The target is a dinitrogenase iron-molybdenum cofactor protein from Euryarchaeota.

Target sequence: MKIAVPTDSKGGLSDIIFNHFGMAPTYTVVEIVDNKISNVEIIDNTSDHYGGSESPVELLLKKNVGVVICSNLGPRAMEILREQGFDLFFTKREKVSEVIEKFIKGELERFSSDKSSCNPPKNL

Starting nanobody binder: QLQLVESGGGLVQAGGSLRLSCTASGSADDMGWFRQGPGKEREFVAYINEDGSDTYYADSVKGRFTISRDNAKNTLYLQMNSLKSEDTAVYYCAAANLALLLRLVWGKGTRVTVSS

Every structure and outcome here is a computed prediction, not a measurement.

What happens when the binder takes L to T at position 98, A to D at 99 and L to E at 100? L98 rests against target R76 and I80, A99 has no steady partner, and L100 grazes target S55.

Result: The variant is predicted to bind better and becomes the incumbent, the design that the next step builds on. Contacts at these positions stay the same, so they do not explain the gain.

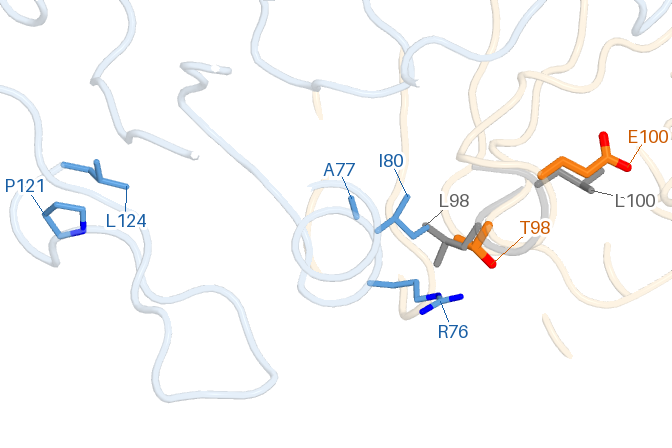
L to T at 98 and L to E at 100 near target R76, A77 and I80, with old side chains gray, new ones orange and target residues blue. The close-ups each come from a single predicted structure, whose polar contacts are dashed; only those that persist from model to model count as bonds in the text.

How about G to V at position 32 with Y to H at 56? G32 brushes target M23, while Y56 lies against target N19 and R93, hydrogen bonding to the latter.

Result: Computed binding goes down sharply. V32 packs against M23, but H56 keeps only N19. Losing the tyrosine's reach or crowding position 32 could be responsible.

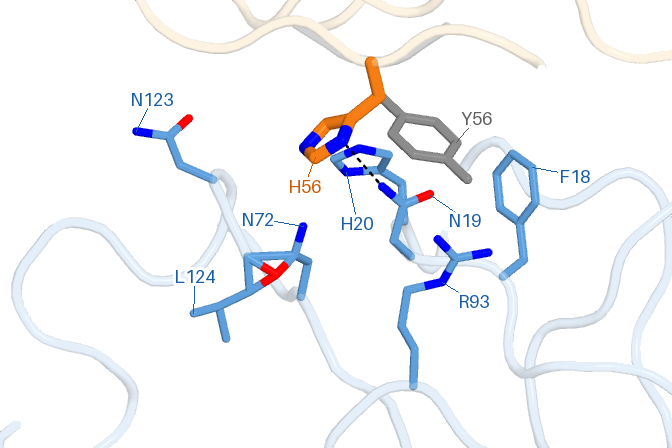
Y to H at 56, beside target N19 and R93.

What follows from Y to R at position 47 and L to I at 101? Y47 hydrogen bonds to target N19 and touches target H20. L101 meets target V57, E58 and Q84, and its backbone bonds to target S55.

Result: The pair ranks far lower. R47 keeps the N19 bond, but I101 trades all those partners for target I80, suggesting that its branched shape sits differently.

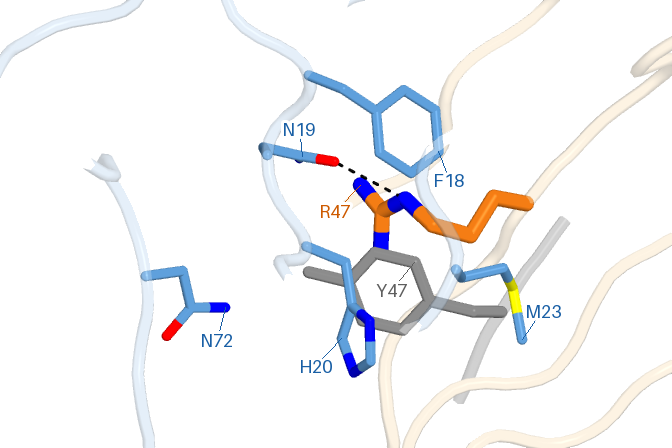
Y to R at 47, near target F18, N19 and H20.

And Y to K at position 56 with L to I at 102? Y56 holds target N19 and R93, and L102 nestles among target F21, P56, A77 and I80.

Result: The predicted effect is strongly negative. I102 still occupies the hydrophobic pocket, whereas K56 only skims target N19 and N72. Lysine may be unwelcome near the positive R93.

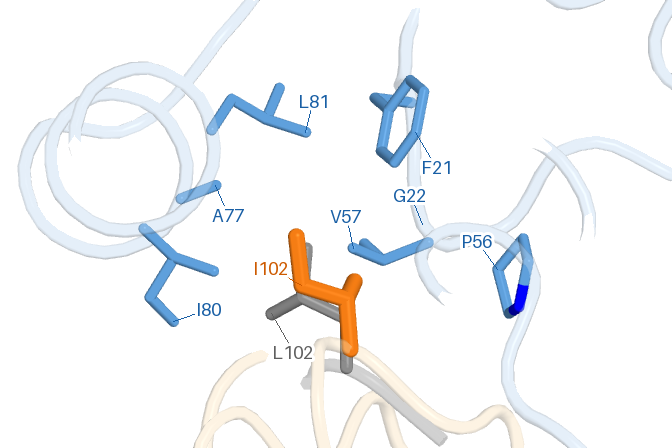
L to I at 102, among target F21, V57, A77 and I80.

How does Y to R at position 56 fare with L to Y at 101? Y56 bonds to target R93, and L101 lies along target V57, E58 and Q84.

Result: It ranks far worse. R56 puts a positive charge beside R93, a likely source of repulsion. Y101 keeps the backbone bond to target S55 but loses E58.

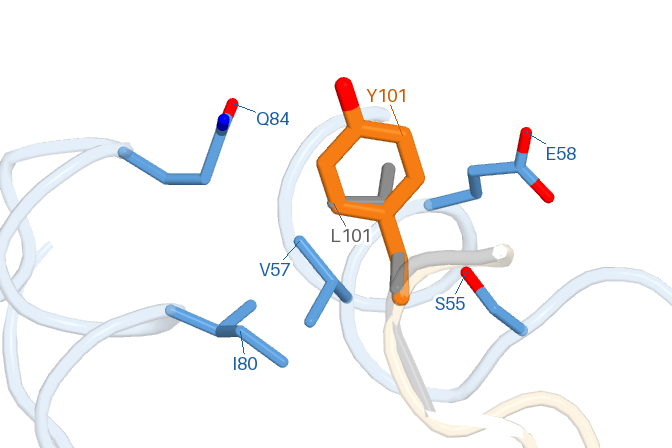
L to Y at 101, by target S55, V57 and Q84.

What of D to G at position 54 and Y to A at 56? The old side chains hydrogen bond to target N72 and R93, respectively.

Result: Computed binding falls steeply. Both bonds vanish, and binder R103 loses its salt bridge to target E58. The small replacements probably cannot reach across the interface.

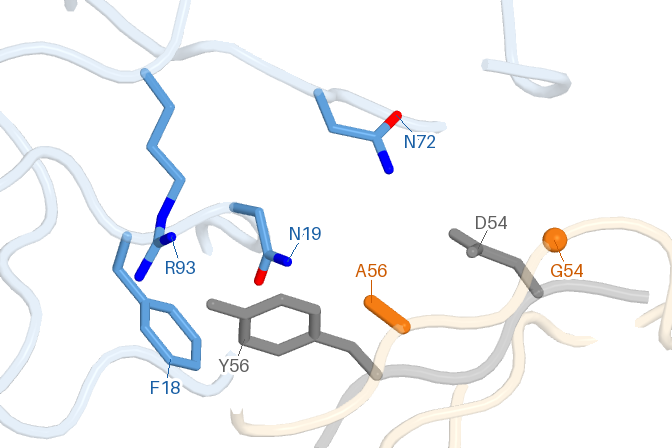
D to G at 54 and Y to A at 56, facing target N19, N72 and R93.

Where does Y to H at position 56 with L to K at 101 rank? Y56 contacts target N19 and R93, while L101 covers target V57, E58 and Q84.

Result: It ranks lower than the incumbent. H56 lets go of R93, and K101 of E58 and Q84, so thinner packing at both sites is a plausible cause.

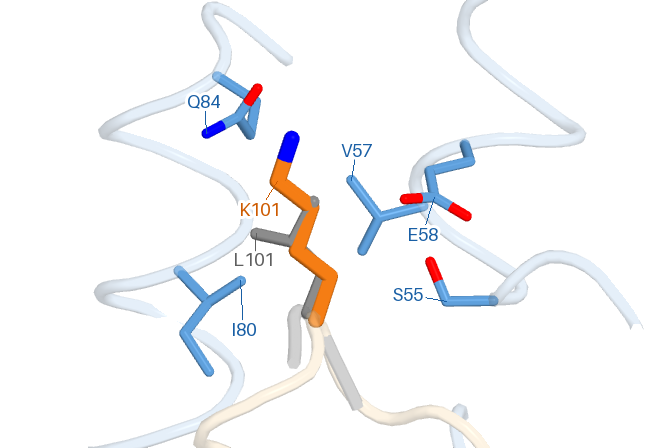
L to K at 101, near target V57, E58 and Q84.

What comes of Y to F at position 47, A to Y at 95 and L to V at 101? Y47 bonds to target N19, A95 grazes target M23, and L101 reaches target V57, E58 and Q84.

Result: The variant is predicted to bind worse. F47 lacks the hydroxyl for the N19 bond, Y95 adds no firm contact, and V101 gains target I80 but leaves Q84. The shorter valine may seat its loop less well.

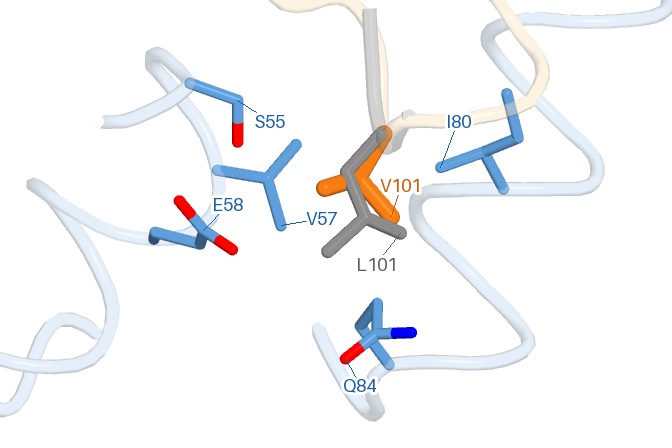
L to V at 101, by target S55, V57, E58 and I80.

What about T to S at position 98, E to L at 100 and L to F at 102? T98 leans on target R76 and I80, E100 brushes target S55, and L102 sits in the pocket by target F21.

Result: The ranking is essentially unchanged, and the incumbent stays. F102 spreads to target G22, V57 and L81, while S98 loosens its hold. Gains and losses may cancel.

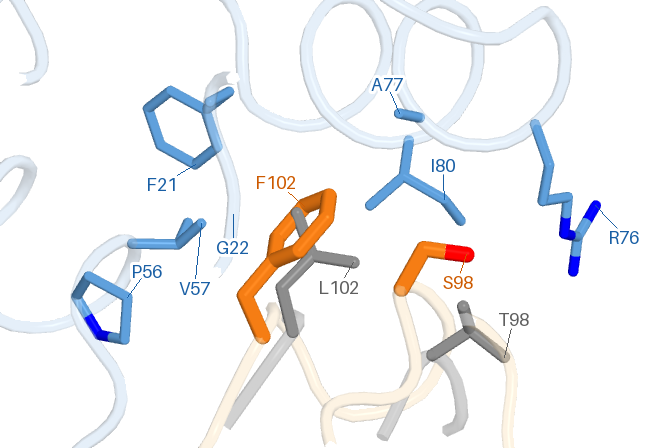
L to F at 102 and T to S at 98, with target F21, V57, R76 and I80.

How do Y to G at position 47 and S to D at 53 play out? Y47 engages target N19 and H20, and binder S53 has no lasting contact.

Result: Computed binding goes up, and both substitutions carry forward. Neither new residue holds the target, but binder D54 now bonds to target H20, and binder Y56 leaves target R93 and packs against H20. Removing the ring may let these neighbors settle closer.

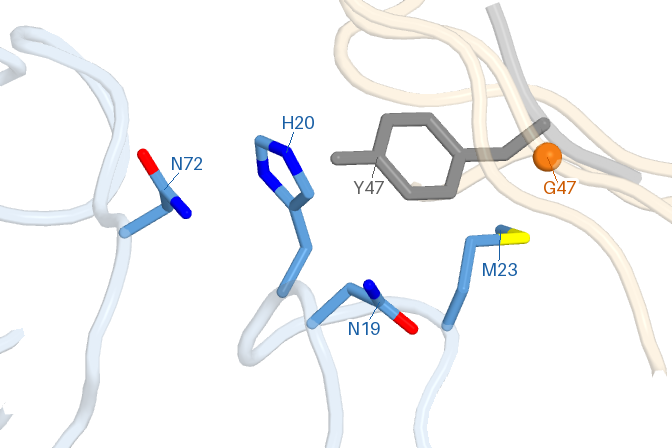
Y to G at 47, beside target N19, H20 and M23.

What do D to S at position 29, G to M at 32 and E to M at 100 bring? The old residues lightly touch target A77, M23 and S55, respectively.

Result: The variant ranks far lower, and the prediction cannot place it reliably. With no contacts to read, crowding at 32 is only a guess, though it fits the valine step.

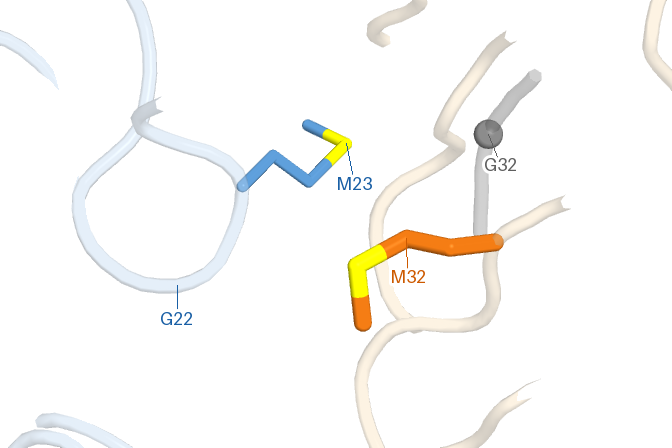
G to M at 32, near target G22 and M23.

And M to I at position 31, E to S at 100 and L to N at 102? M31 and E100 skim target M23 and S55, respectively, while L102 presses on target F21, A77 and I80.

Result: The predicted effect is large and negative. I31 and S100 remain marginal, and N102 touches only target P56. A polar amide probably suits this greasy pocket poorly.

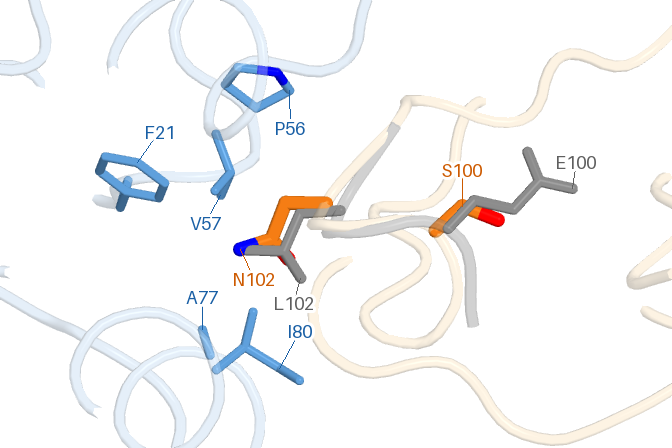
L to N at 102 and E to S at 100, with target F21, P56, A77 and I80.

What is the effect of D to N at position 54, Y to N at 56 and A to V at 94? D54 bonds to target H20, Y56 covers target F18, N19, H20 and M23, and A94 grazes M23.

Result: Computed binding holds about level, so the incumbent remains. N54 bonds to target N19, N56 bonds to target R93, and V94 packs against M23. These contacts may make up for the missing ring.

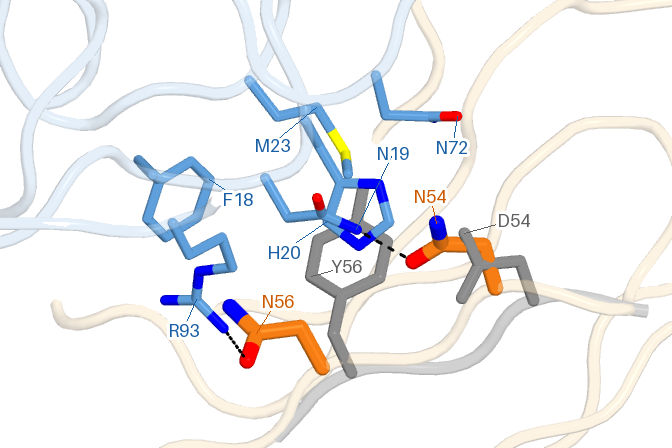
D to N at 54 and Y to N at 56, near target N19, H20 and R93.

How about L to W at position 102 and L to H at 104? L102 contacts target F21, A77 and I80, and L104 rests on target M23.

Result: This step ranks worse, although W102 touches more of the pocket and H104 adds a bond to the backbone of target G22. The contacts do not explain the drop; tryptophan may be too bulky, or histidine costly to bury.

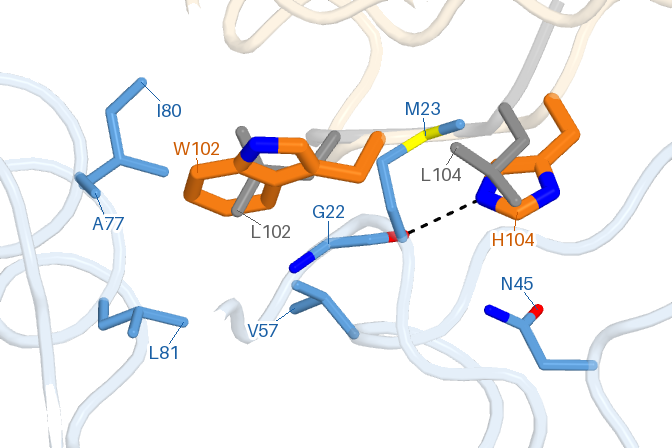
L to W at 102 and L to H at 104, among target G22, M23, V57 and L81.

What happens with D to G at position 54, A to S at 94 and L to W at 101? D54 bonds to target H20, A94 brushes target M23, and L101 lies on target V57 and E58.

Result: The design is predicted to bind much worse. W101 extends to target L61 and Q84, S94 stays peripheral, and G54 loses the H20 bond. That loss or the tryptophan's bulk could outweigh the added packing.

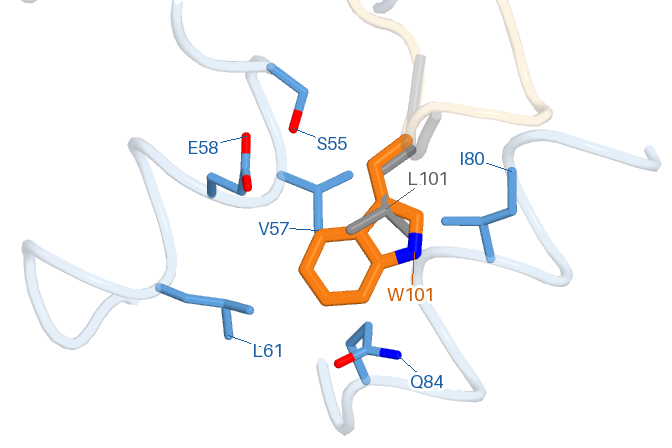
L to W at 101, by target V57, E58, L61 and Q84.

Where do G to E at position 32, T to K at 98 and L to V at 101 lead? G32 skims target M23, T98 meets target R76 and I80, and L101 meets target V57 and E58.

Result: Computed binding drops a long way, with no dependable placement on the target. Lysine near the positive R76 and bulk at 32 are both possible causes.

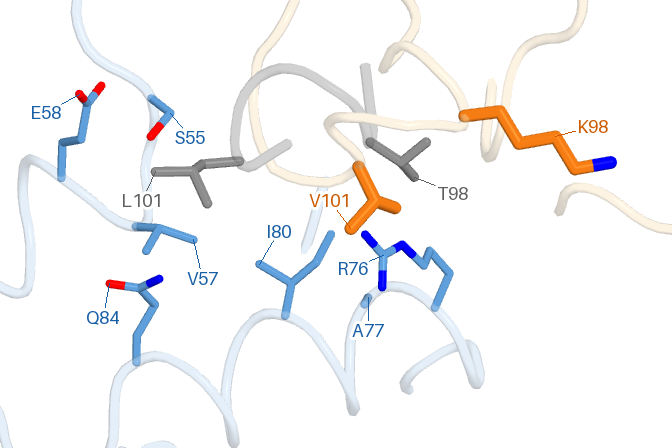
L to V at 101 and T to K at 98, overlaid on the incumbent's pose near target V57, R76 and I80.

What of L to I at position 102, R to Y at 103 and L to Q at 104? The old residues contact the target's F21 pocket, S55 and M23, in that order.

Result: The trio ranks far worse, and its pose is too uncertain to interpret. Altering adjacent contact residues together may unseat the loop.

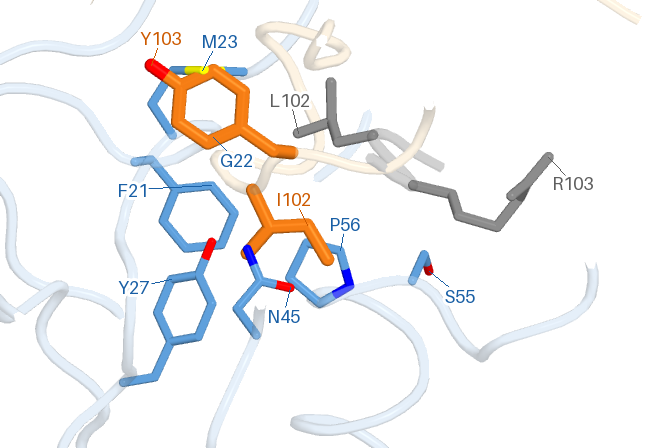
R to Y at 103 and L to I at 102, overlaid on the incumbent's pose near target F21, S55 and P56.

How does L to G at position 101 fare with R to K at 103? L101 packs against target V57 and E58 and bonds through its backbone to target S55, which R103 also touches.

Result: The predicted effect is negative. K103 keeps S55 and bonds to the backbone of target S53, but G101 loses both firm packing and the backbone bond. The leucine probably helps anchor this stretch.

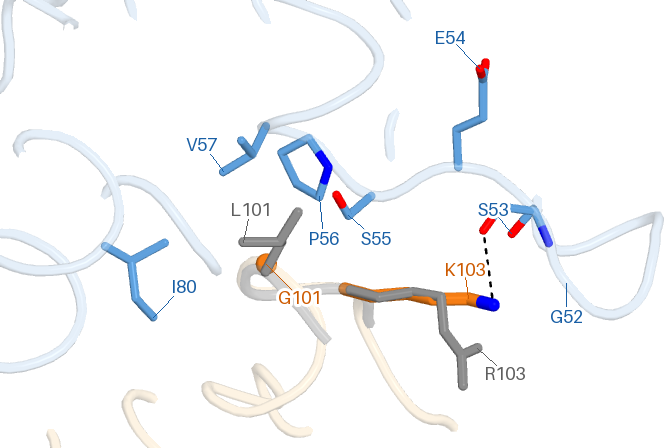
L to G at 101 and R to K at 103, along target S53, S55 and V57.

What comes of A to E at position 96 and L to F at 102? A96 grazes target M23, and L102 sits against target F21, A77 and I80.

Result: The variant ranks higher and becomes the incumbent. E96 meets target G22, F102 contacts target F21, G22, P56, V57, A77 and L81, and binder D99 gains a salt bridge to target R76. Fuller pocket packing likely helps, but F102 also appears in a neutral step, so it cannot take sole credit.

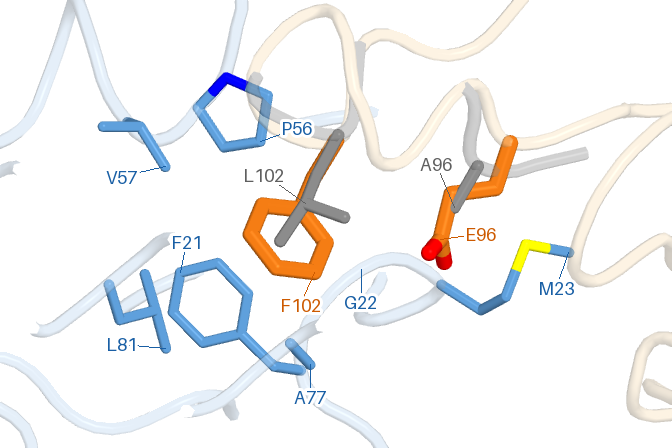
A to E at 96 and L to F at 102, among target F21, G22, V57 and L81.

This design is the best overall and is predicted to bind far better than the start, with a confidently modelled interface. It carries G47, D53, E96, T98, D99, E100 and F102.

Final sequence: QLQLVESGGGLVQAGGSLRLSCTASGSADDMGWFRQGPGKEREFVAGINEDGDDTYYADSVKGRFTISRDNAKNTLYLQMNSLKSEDTAVYYCAAENTDELFRLVWGKGTRVTVSS

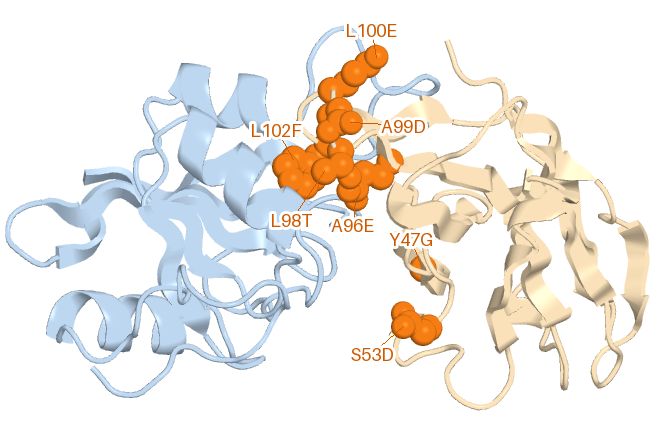
The final complex, with the target pale blue, the binder pale orange and side chains that differ from the start as orange spheres.

Because substitutions always come in groups, the lessons for single positions are inferences. The predictions favor a hydrophobic anchor in the binder: leucine at 101 against target V57, its backbone bonded to target S55, and phenylalanine or leucine at 102 in the pocket around target F21 and A77. Around it, the best design has acidic D29 and D99 paired with target R76, R103 on target S55, and aromatic F34, F44 and W106 across target F18, M23, P25 and T46.

The predictions also favor glycine at binder position 47, a hydrogen bonding side chain at 54, and tyrosine at 56 over target F18, H20 and M23, though asparagine there is tolerated in one combination. They disfavor designs that enlarge G32, put a positive charge at 56 or 98, strip the side chain from 54, replace L101, or make 102 or 104 polar. Tryptophan at 101 or 102 touches more of the target, yet both designs carrying it rank lower.